The target is a head-tail adaptor protein from Jiella (possibly one domain of it): MAEAGLLNERIAFDEKVATQGEGGGTVSGFAEQFVVAARRRYLRGGEGVQAARLEGRQPVVLTIRRSSQSQGITPEWRARDARSGVVYEIRSVEPSEDRRDLDLLCEVENP

The starting nanobody, numbered sequentially along the chain: DVQLQASGGGSVQAGGSLRLSCVASQNLSTITTMGWYRQVPGSQRERVALIWYDYTRYAGSVEGRFTISRDNAKNSIYLQMNNLKPEDSAVYYCRASDGTTYWGQGTQVTVSS

Predicted complex (target, then binder):
């Protein structure tokens, strides 16, 4: 379907969590919170995008439906392609104009 | 910390144009996103426009009439507002984020019918 096809990627969202290490200190990790359909759009134009790509960073916008699940996403979380395992570093979480969606302004590190 | 100075507000008749400017105290290359918001007394601030790299978004009520742009050499963003309507009257604020959100001082835009 055209509308469902627009959100045809599956993206997992992992919350950054702190757990207690063996020495009693705190260690950081990620815990998967949910997997949702998303639209993925790579930014390709402009000198800033070209400079980022030369540094191994690809700017990408992920669009998901706004929901009770997605309201907790912060830039400390990460997004992850559920099929390929590619990790997206979340830089900003922006509501869409129609308030039905969230745009996640992300970068992919490509080593 | 980022400091932001907004200017360019004023009074115009409906159908007129204004250009808002916002100057940042830091090099824009360290700023993740920038944008314009507006607020009418008694209401929450609403996003008008956002810019990140060449990604832009606009409020539906202003799409086609307003244009956000960026000049990194001047550490500035702009909002070109064309075909202004009385409902565009508000205090306009610029916003920047580098992980932390910063707000500029407001500049008043008043559109008379």
């Amino acid at each position: 379907m055209a509308e469902a096809g627009l959100l045809n990627e599956r993206i997992a969202f992992d919350e950054k969590v702190a757990t207690q290490g063996e020495g009693g200190g705190t260690v950081s990790g990620f815990a998967e919170q949910f997997v949702v359909a998303a639209r993925r759009r790579y930014l390709r134009g402009g000198e800033g995008v070209q400079a980022a790509r030369l540094e191994g960073r690809q700017p990408v916008v992920l669009t998901i439906r706004r929901s009770s699940q997605s309201q907790g996403i912060t830039p400390e979380w990460r997004a992850r392609d559920a099929r390929s395992g590619v990790v997206y570093e979340i830089r900003s979480v922006e509501p869409s104009e129609d308030r039905r969606d969230l745009d996640l302004l992300c970068e992919v590190e490509n080593p | 910390d980022v400091q932001l100075q907004a200017s360019g507000g004023g009074s115009v008749q409906a159908g007129g144009s204004l250009r808002l400017s916002c100057v940042a105290s830091q090099n824009l290359s360290t700023i993740t996103t920038m944008g314009w918001y507006r607020q009418v007394p008694g209401s929450q601030r609403e996003r008008v426009a956002l810019i990140w790299y060449d990604y832009t978004r606009y409020a539906g009520s202003v799409e086609g009439r307003f244009t956000i742009s960026r000049d990194n050499a001047k550490n500035s963003i702009y909002l070109q507002m064309n075909n202004l309507k009385p409902e565009d009257s508000a205090v306009y604020y610029c916003r920047a984020s580098d992980g932390t959100t910063y707000w500029g001082q407001g500049t008043q835009v008043t559109v008379s019918s």

All structures and effects on binding here are computed, not measured, and reflect how a structure prediction model judges the interface.

## Mutant 1: positions 33 and 53

The starting design is the first reference, and Thr33→Asn/Tyr53→Asn changes its CDR1 and CDR2. Thr33 only grazes the target's Ser92, Glu94 and Leu105. Tyr53 lies against target Leu43, Pro59 and the helical Gly48, Val49 and Ala52, and hydrogen-bonds to target Arg57 and Glu107.

The modelled interface is plausibly far less stable, and no reliable pose emerges. Asparagine cannot cover the surface a tyrosine does, which makes position 53 the likelier culprit.

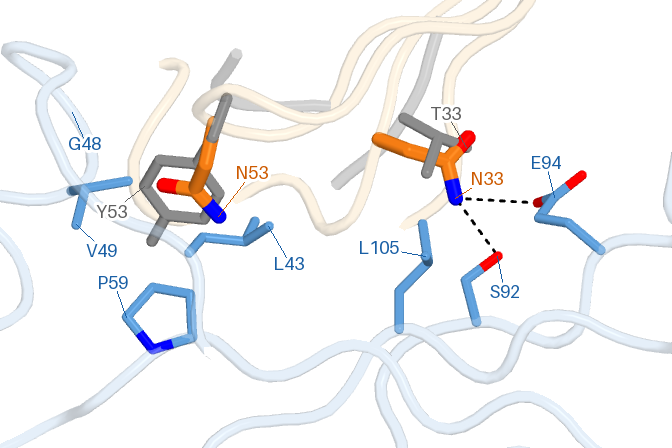
Thr33→Asn/Tyr53→Asn near target Leu43, Val49, Pro59 and Ser92, with old side chains gray, new ones orange and target residues blue. Each close-up shows one of several predicted models, with close polar atoms joined by dashes; the text counts only contacts that most of the models share.

## Mutant 2: positions 52 and 55

Trp52→Val/Tyr55→Arg replaces two CDR2 aromatics. Trp52 rests on the target's Leu43, Pro59, Leu105 and Cys106. Tyr55 shares Leu43 and Leu105, also contacts Val61 and Asp103, and hydrogen-bonds to that aspartate.

By the model's reckoning, this is a much weaker binder than the reference, with no dependable placement. Shrinking one side chain and charging the other probably leaves this hydrophobic patch poorly covered.

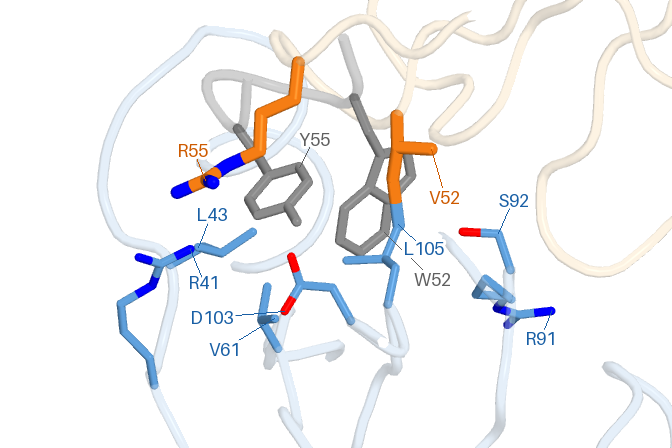
Trp52→Val/Tyr55→Arg beside target Leu43, Val61, Asp103 and Leu105.

## Mutant 3: positions 53 and 55

Tyr53→Ile/Tyr55→Gly swaps the tyrosines that flank target Leu43, one facing the helix and the other Val61 and Asp103.

Predicted affinity is seemingly far below the reference's, and the model cannot settle on a complex. Isoleucine is greasy but has no ring or hydroxyl, and glycine has no side chain, so both packing and hydrogen bonding presumably suffer.

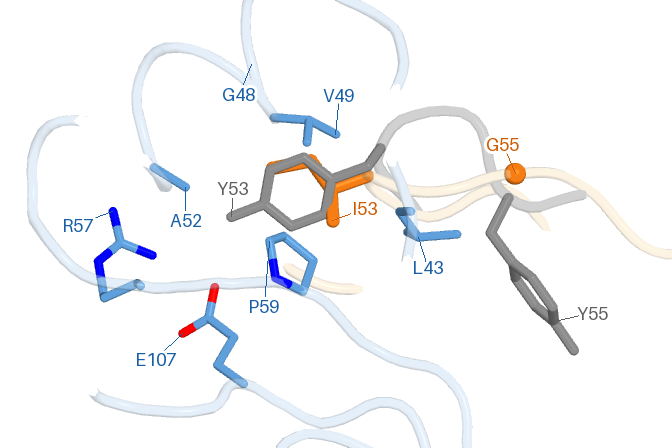
Tyr53→Ile/Tyr55→Gly laid onto the reference pose, near target Leu43, Val49, Pro59 and Glu107.

## Mutant 4: positions 52 and 57

Trp52→Phe/Arg57→Phe alters the ring over target Leu43 and Leu105, along with a CDR2 arginine that forms a salt bridge with target Asp103 while sitting near the like-charged Arg41.

The computed interface is plausibly less stable than the reference's. Phe52 keeps most of the patch, trading Cys106 for Val61, but Phe57 merely brushes Arg41 and Val61. Binder Tyr53 slips off Leu43 and Gly48, and binder Asp54 picks up backbone hydrogen bonds to the helix. The loop appears to shift, though either mutation could be responsible.

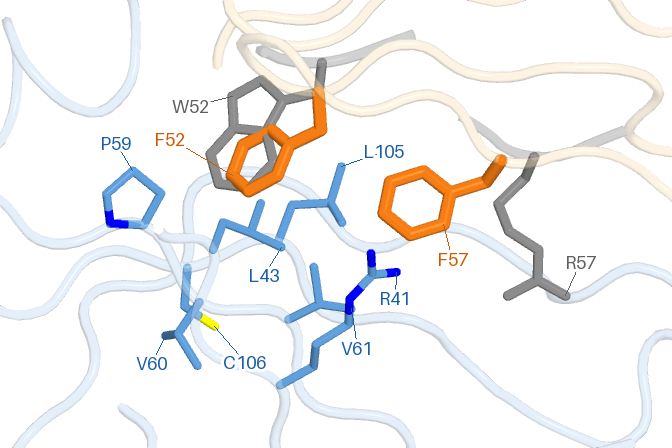
Trp52→Phe/Arg57→Phe with target Arg41, Leu43, Pro59, Val61 and Leu105.

## Mutant 5: positions 52 and 95

Trp52→Val/Arg95→Asn replaces the tryptophan on the hydrophobic patch and a CDR3 arginine that pairs with target Glu94.

The model rates this a far weaker binder than the reference and finds no trustworthy pose. Valine is probably too short to span the patch, and asparagine cannot form a salt bridge. Their separate costs are unknown.

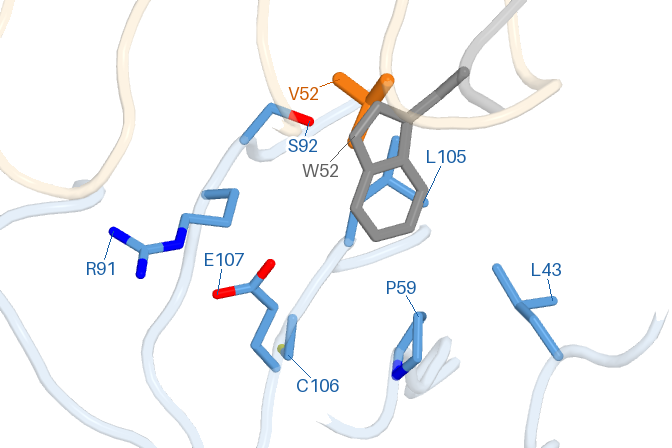
Trp52→Val among target Leu43, Pro59, Leu105 and Cys106.

## Mutant 6: positions 53 and 57

Tyr53→Ser/Arg57→Lys changes the binder's helix-facing ring and its partner for target Asp103.

Affinity is predicted to fall far below the reference's, and the docking is uncertain. Since lysine keeps the charge, I suspect the serine, whose hydroxyl comes without tyrosine's reach or flat surface.

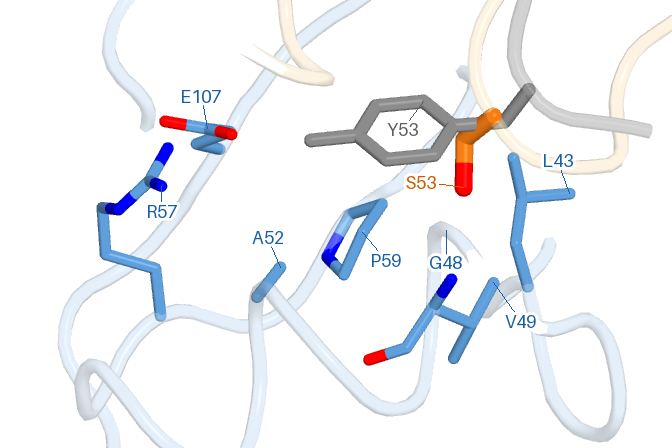
Tyr53→Ser near target Gly48, Val49, Ala52, Arg57 and Glu107.

## Mutant 7: positions 52 and 55

Trp52→Val/Tyr55→Val returns to the two rings that share target Leu43 and Leu105.

The predicted interface is plausibly much less stable, again without a credible pose. Both replacements are nonpolar, which suggests that hydrophobicity is not enough without size and shape. The starting design is still the reference.

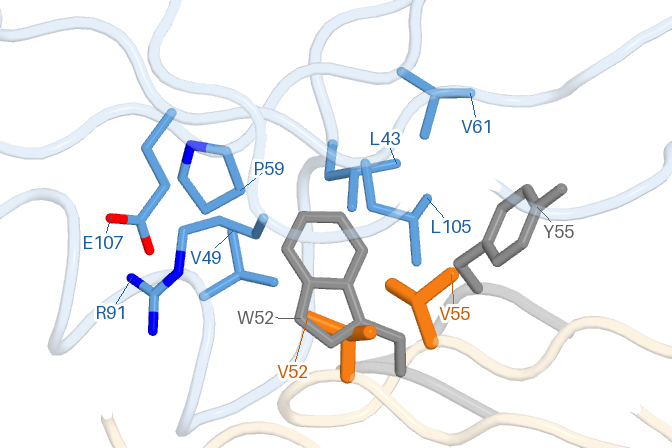
Trp52→Val/Tyr55→Val beside target Leu43, Pro59, Val61 and Leu105.

## Mutant 8: positions 32 and 52

Thr32→Lys/Trp52→Phe changes a CDR1 threonine resting against target Arg91 and the tryptophan that spans Leu43, Pro59, Leu105 and Cys106.

By the model's reckoning, this binds more strongly, and it becomes the reference. Lys32 forms a salt bridge with target Glu107, despite the nearby target Arg57. Phe52 holds Leu43 and Leu105, and binder Thr33 gains a hydrogen bond to Ser92, though Tyr53 loses its bond to target Arg57. The new charge pair may help while the smaller ring suffices, but neither mutation is tested alone.

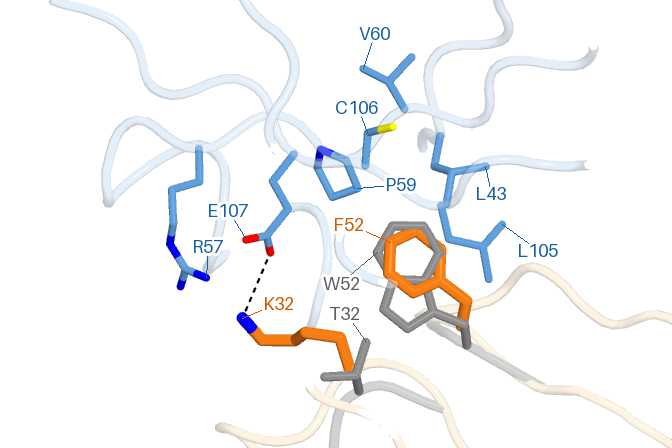
Thr32→Lys/Trp52→Phe with target Leu43, Arg57, Leu105 and Glu107.

## Mutant 9: positions 33 and 52

Thr33→Ala/Phe52→Trp replaces a threonine that now bonds to target Ser92 and touches Leu105, and restores the original ring in place of the phenylalanine on Leu43 and Leu105.

Predicted affinity is seemingly lower than the reference's. Trp52 covers more of the patch, but Ala33 hardly reaches the target, and the salt bridges from binder Lys32 to Glu107 and binder Arg47 to Glu94 disappear. Extra ring surface apparently does not make up for looser contact elsewhere.

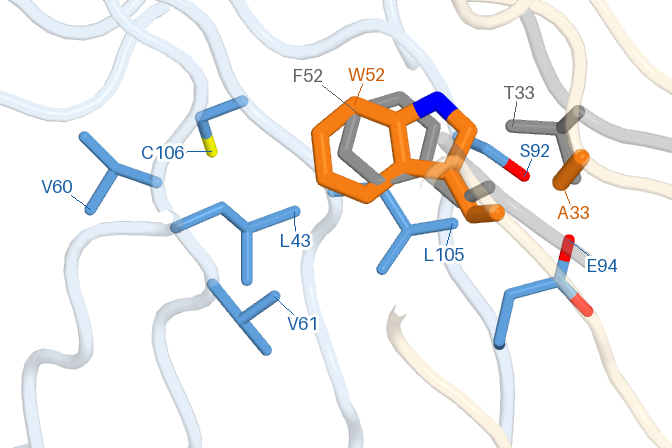
Thr33→Ala/Phe52→Trp near target Leu43, Ser92, Glu94 and Leu105.

## Mutant 10: positions 52 and 53

Phe52→Gly/Tyr53→Asp changes adjacent rings, the first on target Leu43 and Leu105, the second on the helix and Pro59 and bonded to Glu107.

The modelled interface is plausibly far less stable, with no convincing pose. Stripping out this much nonpolar surface is probably costly, and the aspartate may also repel Glu107.

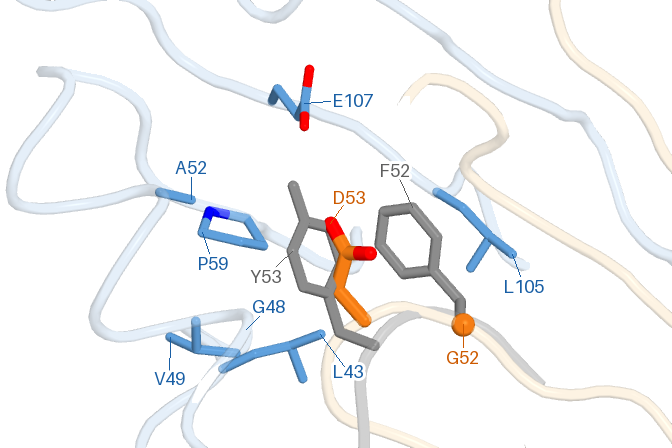
Phe52→Gly/Tyr53→Asp laid onto the reference pose, near target Leu43, Pro59, Leu105 and Glu107.

## Mutant 11: positions 57 and 99

Arg57→Ser/Gly99→Asp alters the binder's salt bridge to target Asp103 and a CDR3 glycine that skims target Pro75 and Arg91.

The model judges this a much weaker binder than the reference. Ser57 only grazes target Pro95, and Asp99 finds no lasting partner. Hydrogen bonds from binder Thr33 to Ser92 and from the binder Gly60 backbone to Glu97 also vanish. Serine may be too short here, or CDR3 may need glycine's flexibility.

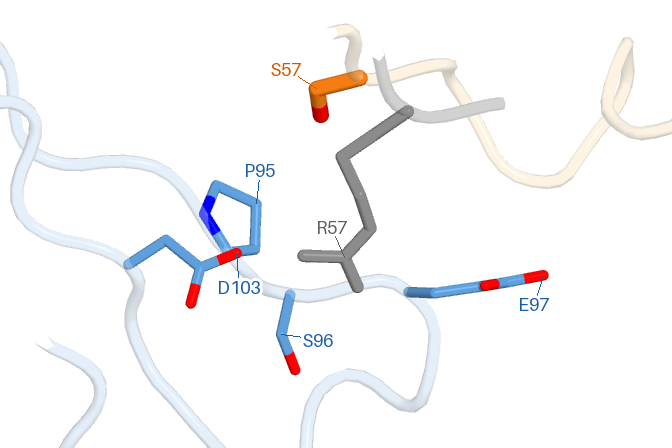
Arg57→Ser beside target Pro95, Ser96, Glu97 and Asp103.

## Mutant 12: positions 50 and 98

Leu50→His/Asp98→Glu changes a CDR2 leucine lying across target Glu94 and Leu105, and a CDR3 aspartate in slight contact with Arg91.

Computed affinity comes out far below the reference's. His50 keeps Glu94 but loses Leu105, Glu98 makes no consistent contact, and binder Thr33 loses its bond to Ser92. A polar ring is likely a poor substitute for leucine at the edge of the hydrophobic patch.

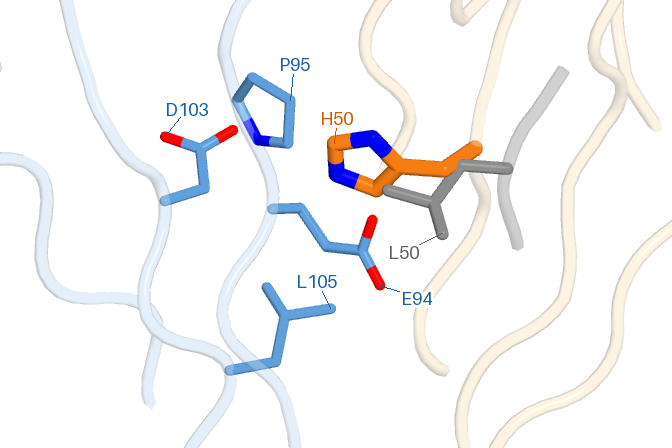
Leu50→His with target Glu94, Pro95, Asp103 and Leu105.

## Mutant 13: positions 33 and 57

Thr33→Val/Arg57→Met replaces the binder threonine that contacts target Ser92 and Leu105, and the arginine paired with target Asp103.

The predicted interface is plausibly more stable, so this becomes the reference. Val33 gives up the hydrogen bond to Ser92 but keeps the packing, while Met57 lightly touches target Glu94, Pro95, Ser96 and Asp103. Binder Ser97 gains a hydrogen bond to the Arg91 backbone. Valine has threonine's shape and may suit Leu105 better, though the credit cannot be split. The Asp103 salt bridge is evidently dispensable here.

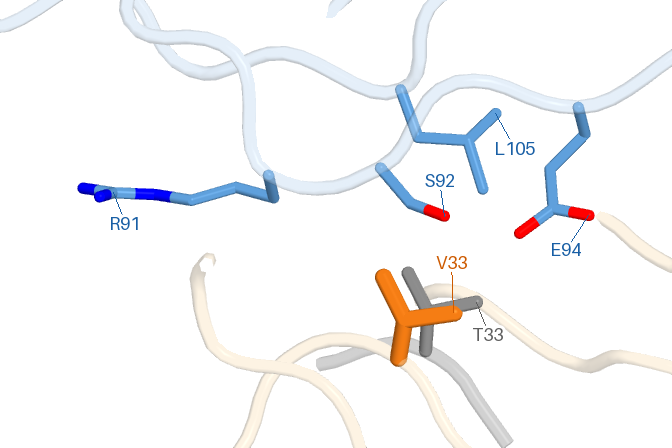
Thr33→Val near target Arg91, Ser92, Glu94 and Leu105.

## Mutant 14: positions 52 and 58

Phe52→Tyr/Tyr58→His makes two CDR2 changes. In this reference, Phe52 contacts target Leu43, Pro59, Leu105 and Cys106, while Tyr58 just brushes target Glu97.

By the model's reckoning, the mutant binds more weakly. Tyr52 hydrogen-bonds to the Cys106 backbone but no longer sits against Pro59, and His58 stays marginal. Accommodating the hydroxyl may pull the ring from its best position.

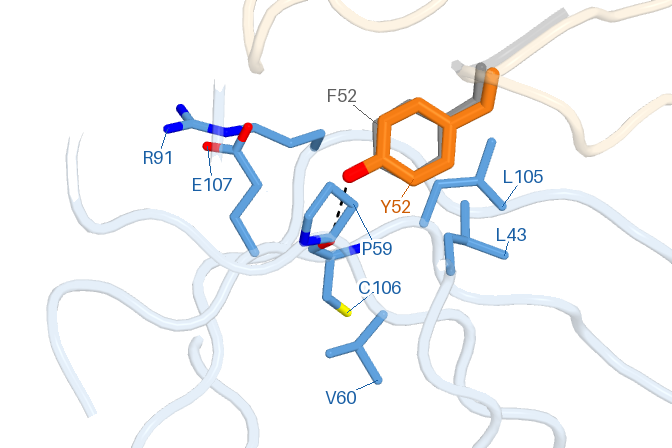
Phe52→Tyr among target Leu43, Pro59, Leu105 and Cys106.

## Mutant 15: positions 50 and 99

Leu50→Lys/Gly99→Ile changes the leucine on target Glu94 and Leu105, and the glycine whose backbone now hydrogen-bonds to that of target Arg91.

Predicted affinity is seemingly much lower than the reference's. Lys50 gains a salt bridge with Glu94 but, like histidine, loses Leu105. Ile99 has no stable contact, and binder Ser97 also lets go of Arg91. The new charge pair probably cannot repay the lost packing and CDR3 backbone bonds.

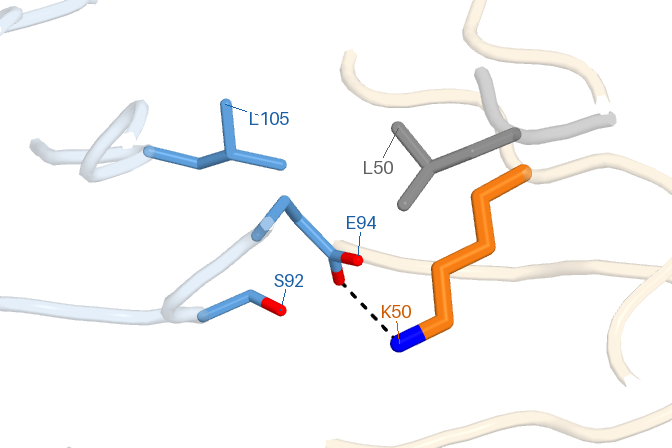
Leu50→Lys beside target Ser92, Glu94 and Leu105.

## Mutant 16: positions 32 and 58

Lys32→Gln/Tyr58→Arg replaces a lysine that leans on target Arg91 and pairs with Glu107 close to target Arg57, plus the tyrosine at the fringe near target Glu97.

The computed interface is plausibly more stable, making this the new reference. Gln32 only skims target Arg57 and Glu107, binder Arg58 has no persistent contact, and Phe52 extends to Val61. The contacts do not really explain the gain, although removing a positive charge beside target Arg57 may contribute.

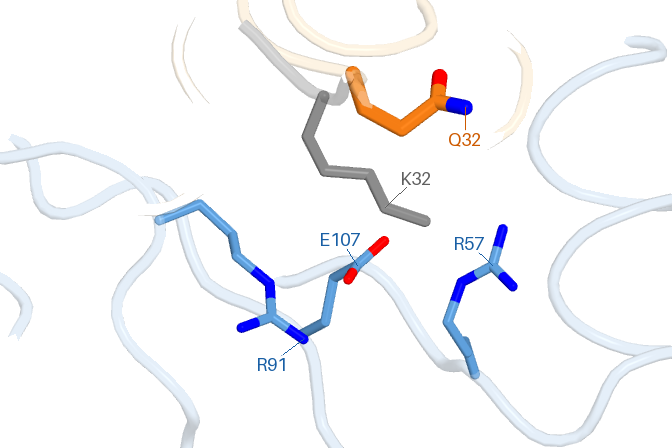
Lys32→Gln with target Arg57, Arg91 and Glu107.

## Mutant 17: positions 29 and 52

Ser29→Leu/Phe52→Leu changes a CDR1 serine that grazes target Arg57, and the ring now covering target Leu43, Pro59, Val61, Leu105 and Cys106.

The model makes this a far weaker binder than the reference. Leu29 finds no regular partner, and Leu52 only brushes the patch. Nearby, binder Leu50 loses Leu105, Tyr53 loses Leu43 and Tyr55 loses its bond to Asp103. A flat ring at 52 seems to help seat the whole loop.

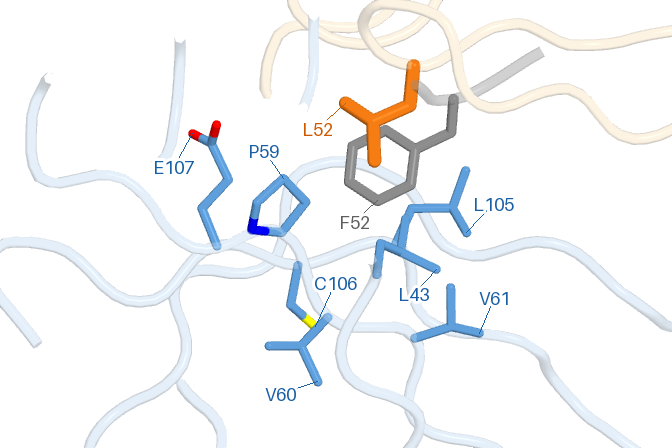
Phe52→Leu among target Leu43, Pro59, Val61 and Leu105.

## Mutant 18: positions 33 and 52

Val33→Ala/Phe52→Tyr alters the valine against target Ser92 and Leu105, and the phenylalanine at the centre of the patch.

Affinity is predicted to be far lower than the reference's. Ala33 makes only faint contact, and Tyr52 again bonds to the Cys106 backbone while losing Pro59, and here Val61 too. Binder Tyr55 loses both Leu105 and its Asp103 bond. New polar contacts, including one from binder Arg47 to Asp103, apparently cannot offset the thinner packing around Leu105.

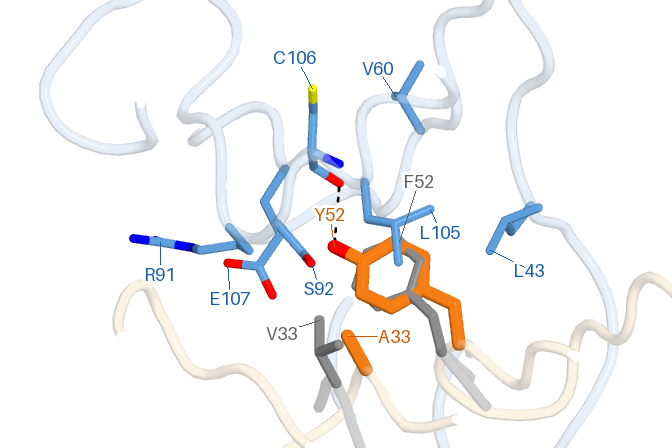
Val33→Ala/Phe52→Tyr near target Leu43, Ser92, Leu105 and Cys106.

## What this target wants

The best design is mutant 16, which carries Thr32→Gln/Thr33→Val/Trp52→Phe/Arg57→Met/Tyr58→Arg. Its interface is modelled with confidence and is predicted to be far better than the starting one.

Its sequence is: DVQLQASGGGSVQAGGSLRLSCVASQNLSTIQVMGWYRQVPGSQRERVALIFYDYTMRAGSVEGRFTISRDNAKNSIYLQMNNLKPEDSAVYYCRASDGTTYWGQGTQVTVSS

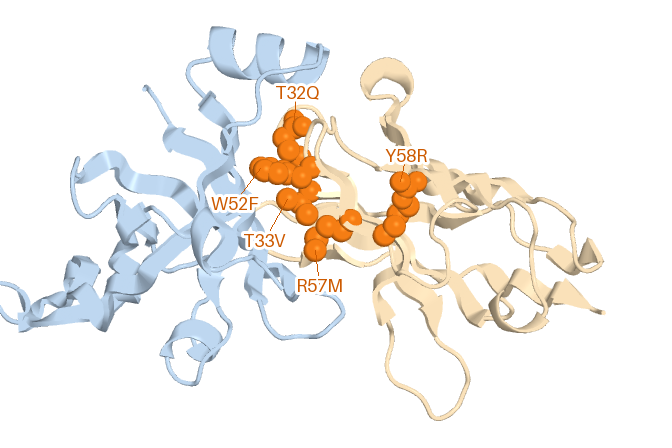
The final complex, with the target pale blue, the binder pale orange and side chains that differ from the start as orange spheres.

The predictions favor an aromatic CDR2 over the target's hydrophobic patch of Leu43, Pro59, Val61 and Leu105. Binder position 52 does best with phenylalanine, and tryptophan is workable. Tyr53 covers the helix and bonds to Glu107, while Tyr55 covers Val61 and bonds to Asp103. Beside them, Val33 and Leu50 supply medium-sized nonpolar side chains against Leu105.

Polar contacts surround this core. Binder Arg47 and Arg95 pair with target Glu94, Gly60 bonds through its backbone to target Glu97, and binder Ser97 and Gly99 hold the Arg91 backbone. Binder positions 32 and 57 need no charge, and do well as glutamine and methionine.

Because the mutations come in pairs, individual effects remain inferences. With that caveat, the predictions argue against tyrosine or a non-aromatic residue at 52, replacing Tyr53 or Tyr55, alanine at 33, polar residues at 50 and a side chain at 99. Above all, they disfavor buying a hydrogen bond or salt bridge at the cost of hydrophobic packing.